Nanobody substitutions against a Lactobacillaceae serine O-acetyltransferase

The nanobody covers a patch of serine O-acetyltransferase where several loops meet strands and a short stretch of helix, mixing hydrophobic side chains with polar groups. All complexes described here are computed models, and every outcome is a prediction drawn from them rather than a measurement.

Target sequence: MEPIRIGILNLMQNKIETMHNFQKALDLDNVELTFYYSATRYVDRVLDSEITDNMRPLDLEEIKNLDGFIISGSPVEKLDFPQVSYFDEINDLIDQLNQTDIPQLYVCWGAMAALNRIYNIQKKLLPHKVFGIFQNQILKDSKYLENISDNFPAPHARYAEMDHEEMQNNPHLSIKAISENGLLTLAEAVDKNQTFIFSHLEYQKDGLDKEYRRELASPKAKQPLPALNYYSPLDKKPTFAWKQTQLNFYHNWLQSVSEYKLTTC

Starting nanobody: QVQLVESGGGLVQPGGSLRLSCVASGFPVDEHTMNWFRQAPGKEREFVAGVAIFDDFTYYADSVKGRFTVSRDDAKNTVYLQMNSLKPEDTGVYYCKRAETVLAPALWGQGTQVTVSS

Modelled complex:
């Protein structure tokens, strides 16, 4: 049986950890993953062999050979889109994906970039980082939320949000889930195979702790706060409250890719 | 002392209307996301409607959209749920909730009973 081929553009700073996260989240038989990094960001730069051994520069000609595509988050939420050094490259990718019918999954900042490019939704900064495990409310049925109960836990880790009125009033978009603190969790295009996930469901158990520690080490981050509802009160260690949500969401998305591939043969 | 107190529940006929109030003490409601939940007998608590702090965006469960309206009166430190075109399946205890943030814990009210019966 021919494998399901998924391309993943990895825009995260912690590239190897992010690759590992998606490998575990998409760990199904007969799935082949190809990881890309921004060609524009790394022009004229020497890359670690760990990256070049496991990922390749983005090549838009390879999209035609893929059954689905994922754009990861990125630590550039505080920048306006034109200030992002690889913004033109990402827009070229988004435009090409928008011309296809393959399932597309846009994660966190990747979702914000795609919503801005395709649907002209504006990004705005939140007054404080949203950071922790939150309950999420299902507003409308979604095949990607099959076997996921209302009030489901999911990790949120971001500084930005999309304009809610523009999202709600766009007839081509459907908001499917919102966090208990009123932030987007899941949205979908009505007439295209485009899925926008604002939660980092791909994070493994340690993901929020590692992000907190990276911010503590950064000279630009002042007095970061630890993730909410994440550390066990007994031993102060990370908990994996979203493990079942991760498994079900990514299996539902992979099933949609498999179903699409079968109907287009 | 921080608390939420709901009121305005009661017995109403199908097609009728009620307005629920949630009065907050000890914190300003306009600095928090506020949600309404309900619980029917023998069922789990379910989301009804909410108002987000960031842009006063209101959002609704599909079962109540178009019939219910959530609003906030900052001067009275109160959140309202206007319920129109009530149905028997709207019967339950209605709870007001302050959403949890990194700066403040979640807070629930005690609930107010709504019964829709002919």
């Amino acid at each position: 049986m021919e494998p399901i081929r998924i391309g993943i553009l990895n825009l995260m700073q912690n590239k190897i950890e992010t690759m590992h996260n998606f490998q575990k989240a998409l760990d199904l038989d007969n799935v082949e993953l190809t990881f890309y990094y921004s060609a524009t960001r790394y022009v004229d730069r020497v890359l670690d062999s760990e990256i070049t051994d496991n990922m390749r520069p983005l090549d838009l000609e390879e999209i035609k050979n893929l059954d689905g595509f994922i754009i990861s988050g990125s630590p550039v939420e505080k920048l306006d889109f034109p200030q992002v050094s690889y913004f033109d490259e990402i827009n070229d990718l988004i435009d090409q994906l928008n011309q296809t019918d393959i399932p597309q999954l846009y994660v966190c900042w990747g979702a914000m970039a795609a919503l801005n490019r395709i649907y002209n939704i504006q990004k705005k900064l939140l007054p404080h980082k949203v950071f922790g495990i939150f309950q999420n409310q299902i507003l409308k049925d979604s095949k990607y939320l099959e076997n996921i109960s209302d009030n489901f836990p999911a990790p949120h880790a971001r500084y930005a949000e999309m304009d809610h009125e523009e999202m709600q009033n766009n007839p081509h978009l459907s908001i499917k889930a919102i966090s208990e603190n009123g932030l987007l969790t899941l949205a979908e295009a009505v007439d295209k195979n485009q899925t926008f996930i604002f939660s980092h469901l791909e994070y493994q158990k340690d993901g929020l702790d590692k992000e907190y520690r990276r911010e503590l080490a950064s000279p630009k981050a002042k007095q970061p706060l630890p993730a909410l509802n994440y550390y066990s009160p007994l031993d102060k260690k990370p908990t994996f409250a979203w493990k079942q949500t991760q498994l079900n969401f990514y299996h539902n998305w992979l099933q949609s890719v498999s179903e699409y591939k079968l109907t287009t043969c | 002392q921080v608390q939420l107190v709901e009121s305005g529940g009661g017995l109403v006929q199908p097609g009728g209307s009620l307005r629920l109030s949630c009065v907050a003490s000890g914190f300003p409601v306009d600095e928090h996301t506020m949600n309404w939940f309900r619980q029917a007998p023998g069922k789990e608590r379910e989301f009804v409607a909410g108002v987000a702090i960031f842009d006063d965006f209101t959002y609704y469960a599909d079962s109540v959209k178009g019939r219910f309206t959530v609003s906030r009166d900052d001067a009275k430190n109160t959140v309202y749920l206007q319920m129109n075109s009530l149905k028997p399946e709207d019967t339950g205890v209605y709870y007001c909730k302050r959403a949890e943030t990194v700066l403040a814990p979640a807070l629930w009210g005690q609930g107010t009973q709504v019964t829709v019966s002919s």

Numbering is sequential along each chain and follows no antibody scheme. At the start, the binder's Thr33 and Asn35 in CDR1 and Lys97 in CDR3 hold the target loop containing Glu180 and Asn181. CDR2 spreads from target Leu126 to the helix bearing His164 and Gln168, while CDR3 reaches target Leu225 and Leu228. Each round modifies the running best, initially this design, and is compared with it.

Round 1 pairs A52R with T58E in CDR2 and is predicted to be severely damaging. Binder Ala52 rests against target Gly182, and Thr58 only grazes target Gln168. The variant has no reliable placement on the target. Arginine may be too long for the alanine's space, but the two effects cannot be separated.

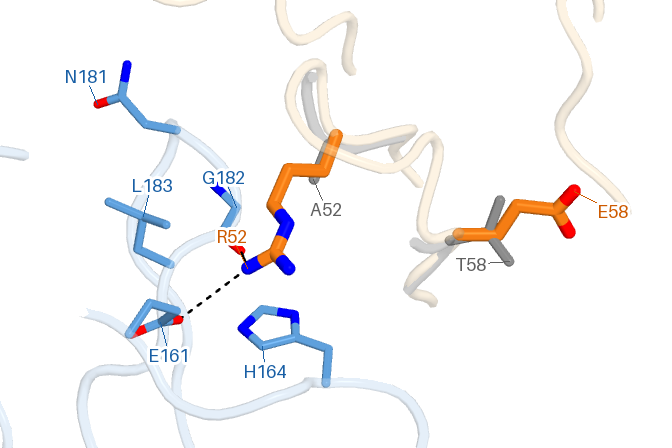
A52R and T58E near target Glu161, Asn181 and Gly182, with old side chains in gray, new ones in orange and target residues in blue. Here and below, any dashes link polar atoms that lie close in one sampled model; the text goes by what most predictions agree on, which may be fewer bonds.

In round 2, F57W in CDR2 is predicted to be advantageous. The phenylalanine lies against target His164 and Gln168. Tryptophan keeps these contacts, extends to Ile175 and Ile178, and hydrogen-bonds to Gln168, suggesting that a larger ring with a donor suits this partly polar site. Binder Phe54 also gains target Lys124 and Glu161. The variant becomes the running best.

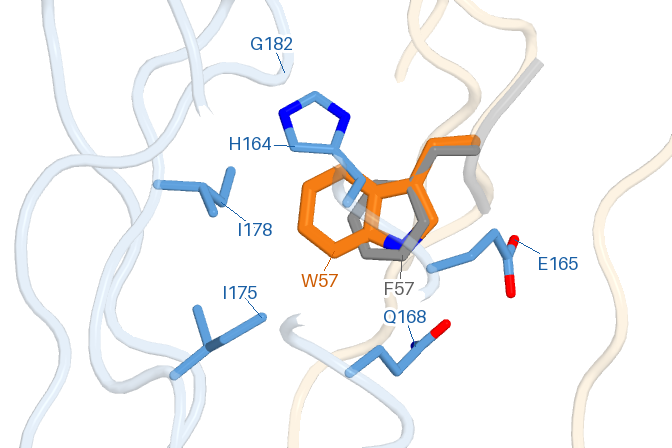
F57W beside target His164, Gln168, Ile175 and Ile178.

Round 3 combines W57N with the CDR3 substitutions A99N, T101W and V102Y, and the predicted damage is large. No dependable pose emerges. Binder Ala99 had contacted target Asn181, Val102 had contacted Leu225, and Thr101 had brushed Leu228. Losing the broad ring at position 57 is a plausible cause, though it is not isolated.

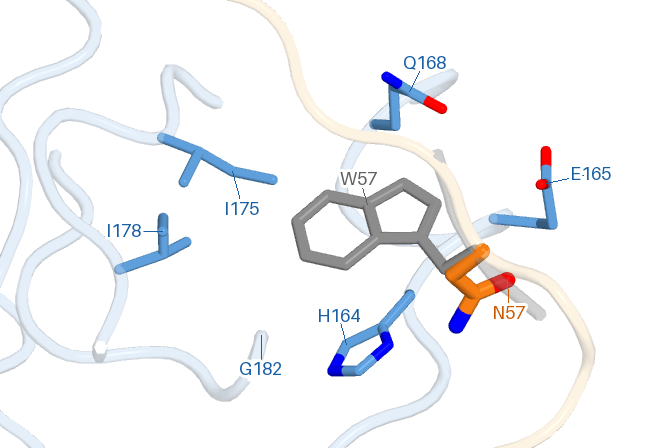
W57N, overlaid on the earlier pose, near target His164, Gln168 and Ile178.

F54N and T58Y, the CDR2 substitutions of round 4, are predicted to be strongly damaging. Binder Phe54 nestles among target Lys124, Leu126, Pro127, Glu161 and Leu183, whereas Thr58 is peripheral. The variant cannot be positioned with confidence. A small amide probably replaces the ring's hydrophobic packing poorly, although the tyrosine may share responsibility.

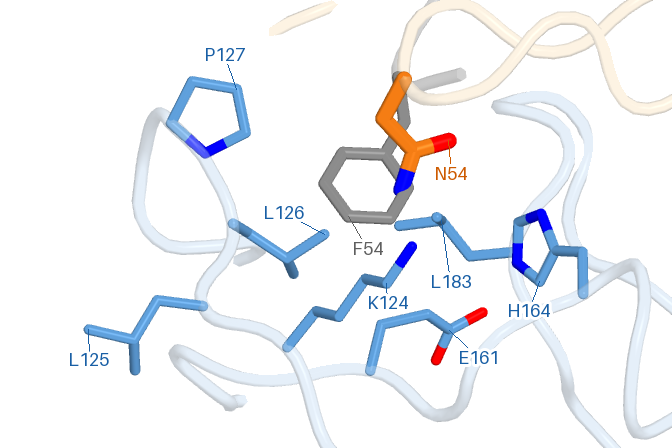
F54N near target Leu126, Pro127 and Leu183.

Round 5 introduces I53W in CDR2 and V102W in CDR3, a pair predicted to be advantageous. Binder Ile53 has no persistent contact, but Trp53 lies on target Pro127 and His128. Val102 touches only target Leu225, whereas Trp102 adds His128, Val130, Phe131 and Leu228 and hydrogen-bonds to the Pro226 backbone. Both rings cover additional surface, so either may supply the gain. Both are carried forward.

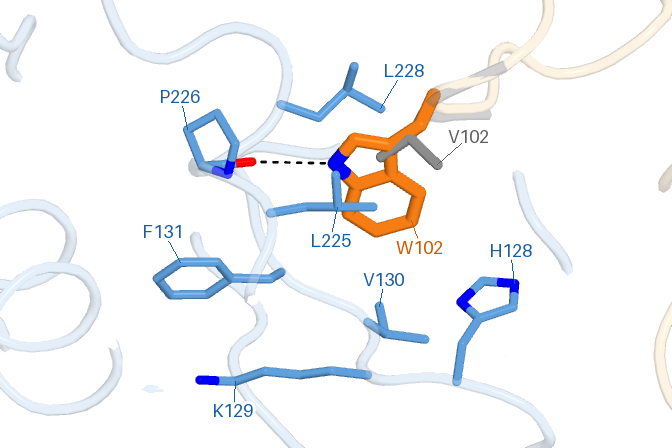
V102W among target His128, Val130, Phe131, Leu225 and Leu228.

For round 6, Y59R in CDR2 and E100K in CDR3 are together predicted to be damaging. Arg59 retains the tyrosine's contact with target Ile178 and bonds to the Ser179 backbone, but leaves Gly182. Lys100 still hydrogen-bonds to target Asn229 but gives up Leu228. Binder Phe37 and Trp57 also lose packing on target Gln137 and Gln168, respectively. The flexible, positive side chains apparently do not repay these losses.

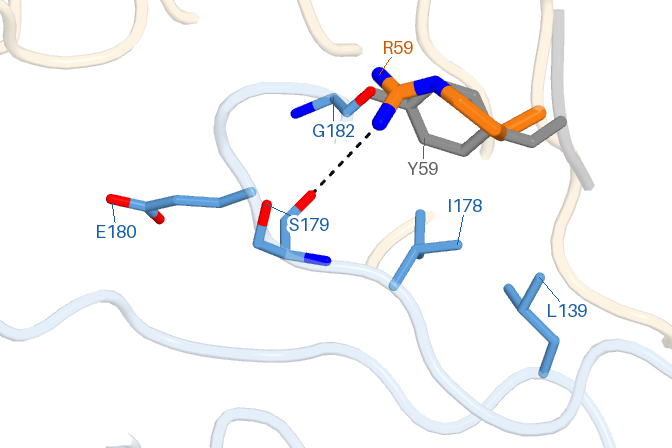
Y59R beside target Ile178, Ser179 and Gly182.

Round 7 tests A52W alone, and it is predicted to be highly damaging. Where alanine meets only target Gly182, tryptophan also reaches Leu126, Glu161, His164 and Leu183 and bonds to the Asn181 backbone. However, binder Trp53 loses target His128, Phe54 loses Leu126, and Asp55 exchanges its His164 hydrogen bond for a salt bridge with Lys124. The ring seems to crowd out its neighbours, so extra contacts at one position need not improve the whole interface.

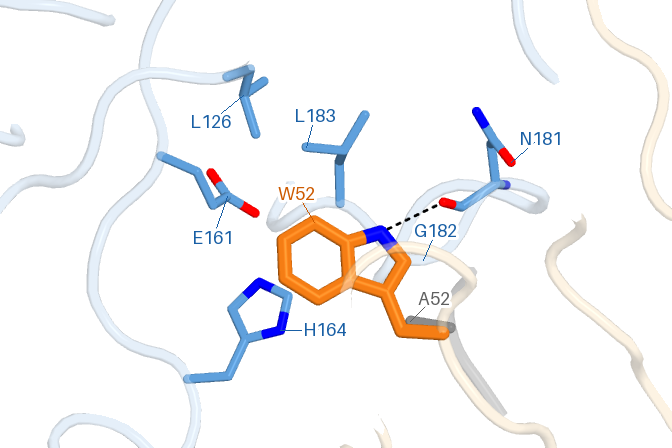
A52W among target Leu126, His164, Gly182 and Leu183.

Severe damage is predicted for round 8, which joins D55L in CDR2 to A99R in CDR3. Leucine cannot keep the aspartate's hydrogen bond to target His164 and touches Pro127 instead. Arg99 leaves target Asn181 for Gln137, a salt bridge with Asp150 and a hydrogen bond to Asn151. The binder shifts, and its Thr33 and Asn35 lose their bonds to the target backbone, which probably outweighs the new interactions.

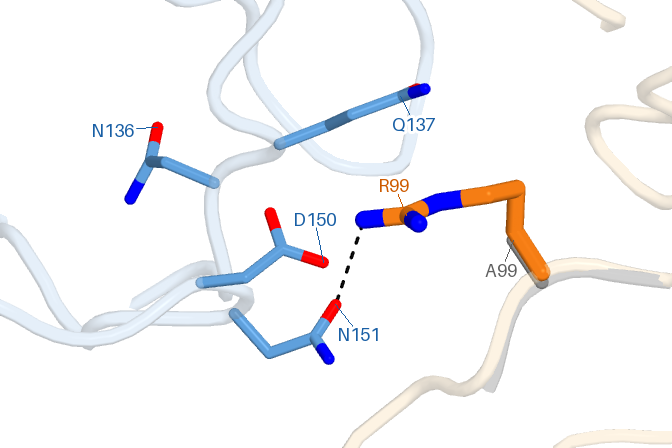
A99R near target Gln137, Asp150 and Asn151, with the earlier binder overlaid on the variant's pose.

Round 9, with T33S in CDR1 and E100P in CDR3, is predicted to be advantageous. Serine preserves the threonine's packing and hydrogen bond at target Asn181. Proline forfeits the bond to target Asn229 but keeps Leu228 and settles against Glu180, as does binder Ala99. Stiffening CDR3 or removing a negative charge near Glu180 could help, though neither substitution is tested alone. This becomes the running best.

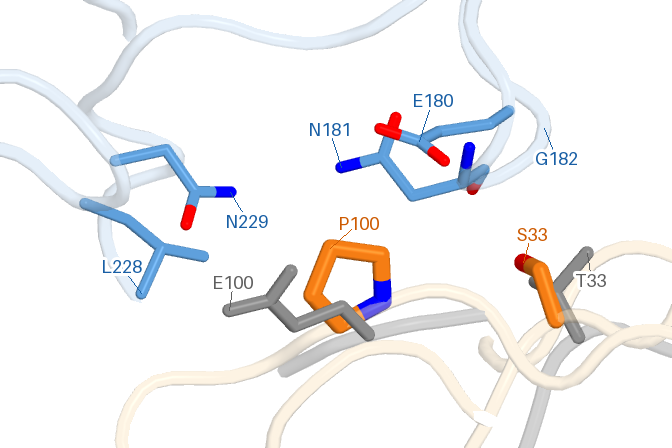
T33S and E100P near target Glu180, Asn181 and Leu228.

N35Q, in CDR1, is predicted to be damaging in round 10. Asparagine hydrogen-bonds to the backbone of target Glu180. The longer glutamine still touches that residue but bonds to Gln137 instead, and binder Trp102 slips off target His128, Val130 and Phe131. The amide's reach appears to matter here.

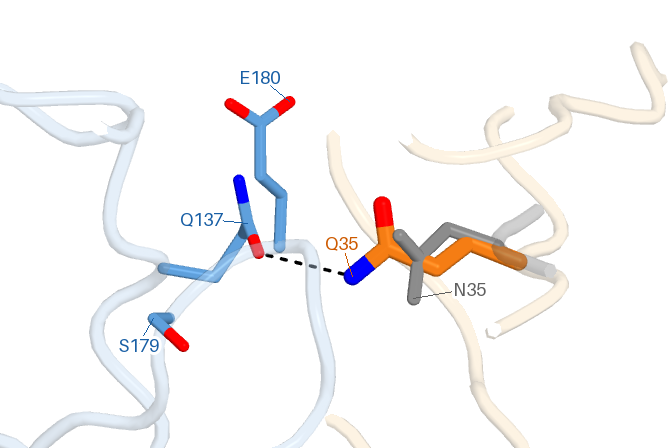
N35Q near target Gln137 and Glu180.

Round 11 brings H32Y in CDR1 and A106E in CDR3, and the prediction is that they are damaging. Position 32 has no lasting contact before or after. Binder Ala106 has none either, but glutamate there places a negative charge near target Glu180, and Pro100 loses target Leu228. Charge repulsion is a likely contributor.

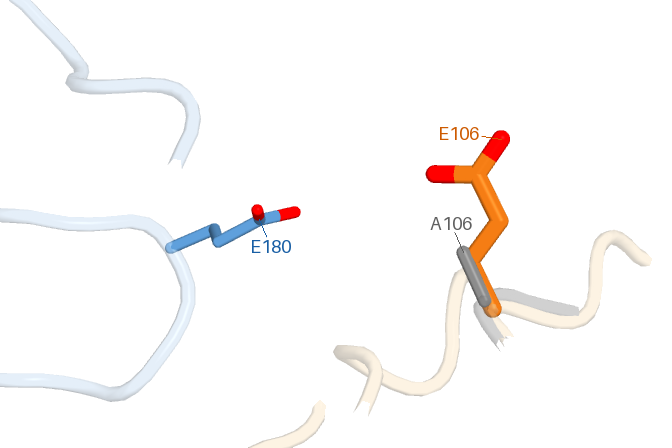
A106E near target Glu180.

In round 12, D30S, D56G, T101S and W102Y are collectively predicted to be advantageous. Positions 30 in CDR1 and 56 in CDR2 remain without steady contacts, and position 101 still skims target Leu228. Tyr102 keeps only Leu225 of the tryptophan's partners. Binder Pro100 loses target Leu228 but gains a hydrogen bond from its backbone to Asn181, and binder Lys65 no longer sits near the like-charged target Lys140. The contacts do not clearly explain the gain. All four substitutions enter the running best.

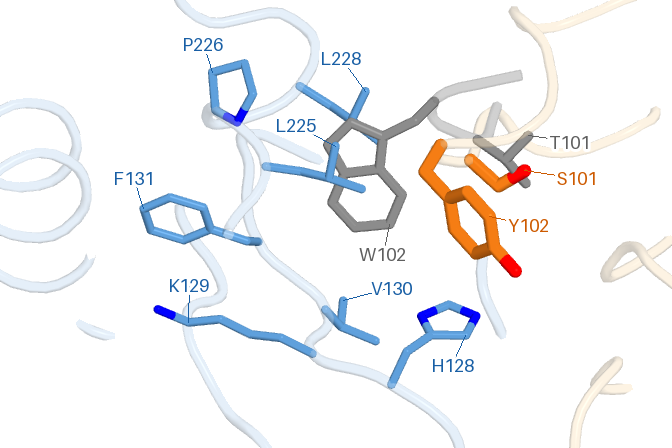
W102Y and T101S near target His128, Phe131, Leu225 and Leu228.

Round 13 makes A52Y, W57S, A99K and S101I, a set predicted to be severely damaging. No credible pose is obtained. The set enlarges binder Ala52 beside target Gly182, removes the Trp57 ring from the helix, lengthens Ala99 against Glu180 and Asn181, and alters the marginal Ser101. Crowding and lost packing may both contribute.

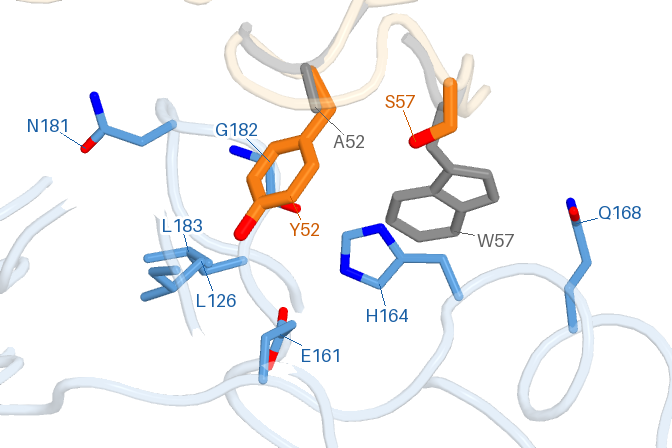
A52Y and W57S, overlaid on the earlier pose, near target His164, Gln168 and Gly182.

T58V, in round 14, is predicted to be tolerated, with essentially no change. Like threonine, the similarly shaped valine only grazes target Gln168, so the hydroxyl appears dispensable. The running best keeps threonine.

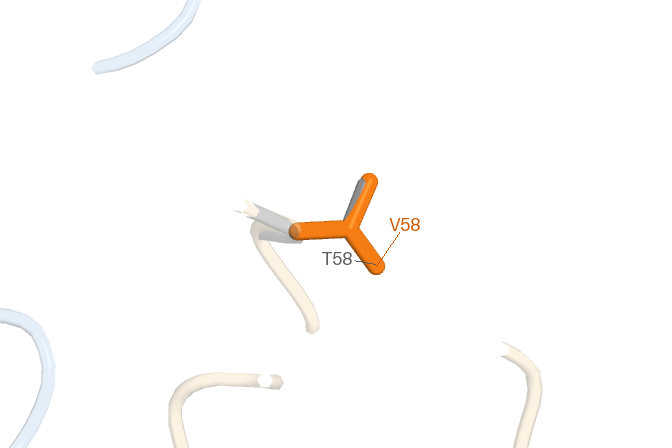
T58V, with no target residue near enough to be drawn.

Round 15 applies S33R and S101R, which are predicted to be strongly damaging. Binder Ser33 fits against target Asn181 and bonds to its backbone, while Ser101 hardly meets Leu228. The variant finds no reliable pose. Arginine may be too bulky at position 33, but the pair leaves this uncertain.

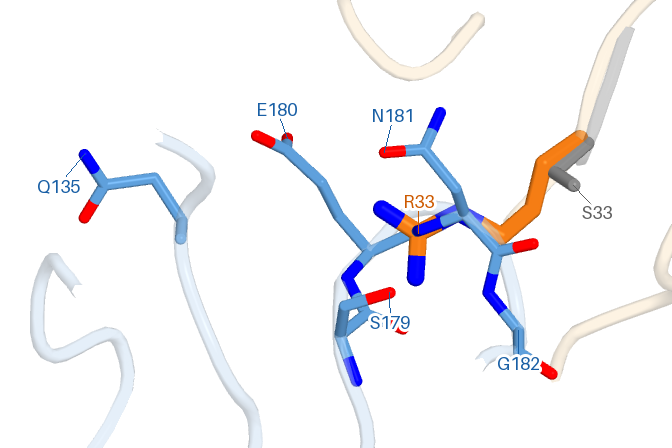
S33R, overlaid on the earlier pose, beside target Glu180, Asn181 and Gly182.

The best design overall is that of round 12, which carries D30S, T33S, I53W, D56G, F57W, E100P, T101S and V102Y. It is predicted to be far better than the start, with a confidently modelled interface.

Final nanobody: QVQLVESGGGLVQPGGSLRLSCVASGFPVSEHSMNWFRQAPGKEREFVAGVAWFDGWTYYADSVKGRFTVSRDDAKNTVYLQMNSLKPEDTGVYYCKRAPSYLAPALWGQGTQVTVSS

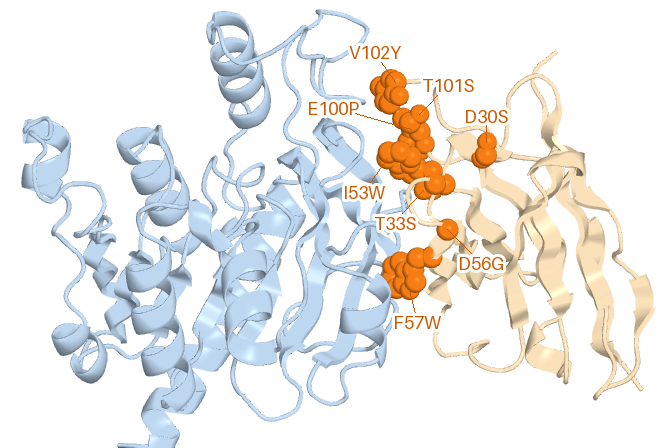
The final complex, with the target in pale blue, the binder in pale orange and side chains that differ from the start as orange spheres.

The predictions favor a binder that holds the target's Glu180 and Asn181 closely, using serine or threonine at 33, asparagine at 35, a salt bridge from Lys97, and compact Ala99 and Pro100. Around this loop they favor aromatic residues: Trp53 and Phe54 over target Pro127 and its neighbours, Trp57 between the helix and Ile178, Tyr59 on Ile178 and Gly182, and framework Phe37 and Phe47 on Gln137. Binder Asp55 supplies a hydrogen bond to target His164, and either tyrosine or tryptophan at 102 can cover Leu225.

The clearest things to avoid are bulk at binder position 52 and a longer amide at 35. On the weaker evidence of combined substitutions, the predictions also disfavor small polar replacements at 54 and 57, larger side chains at 33 and 99, and negative charge near target Glu180.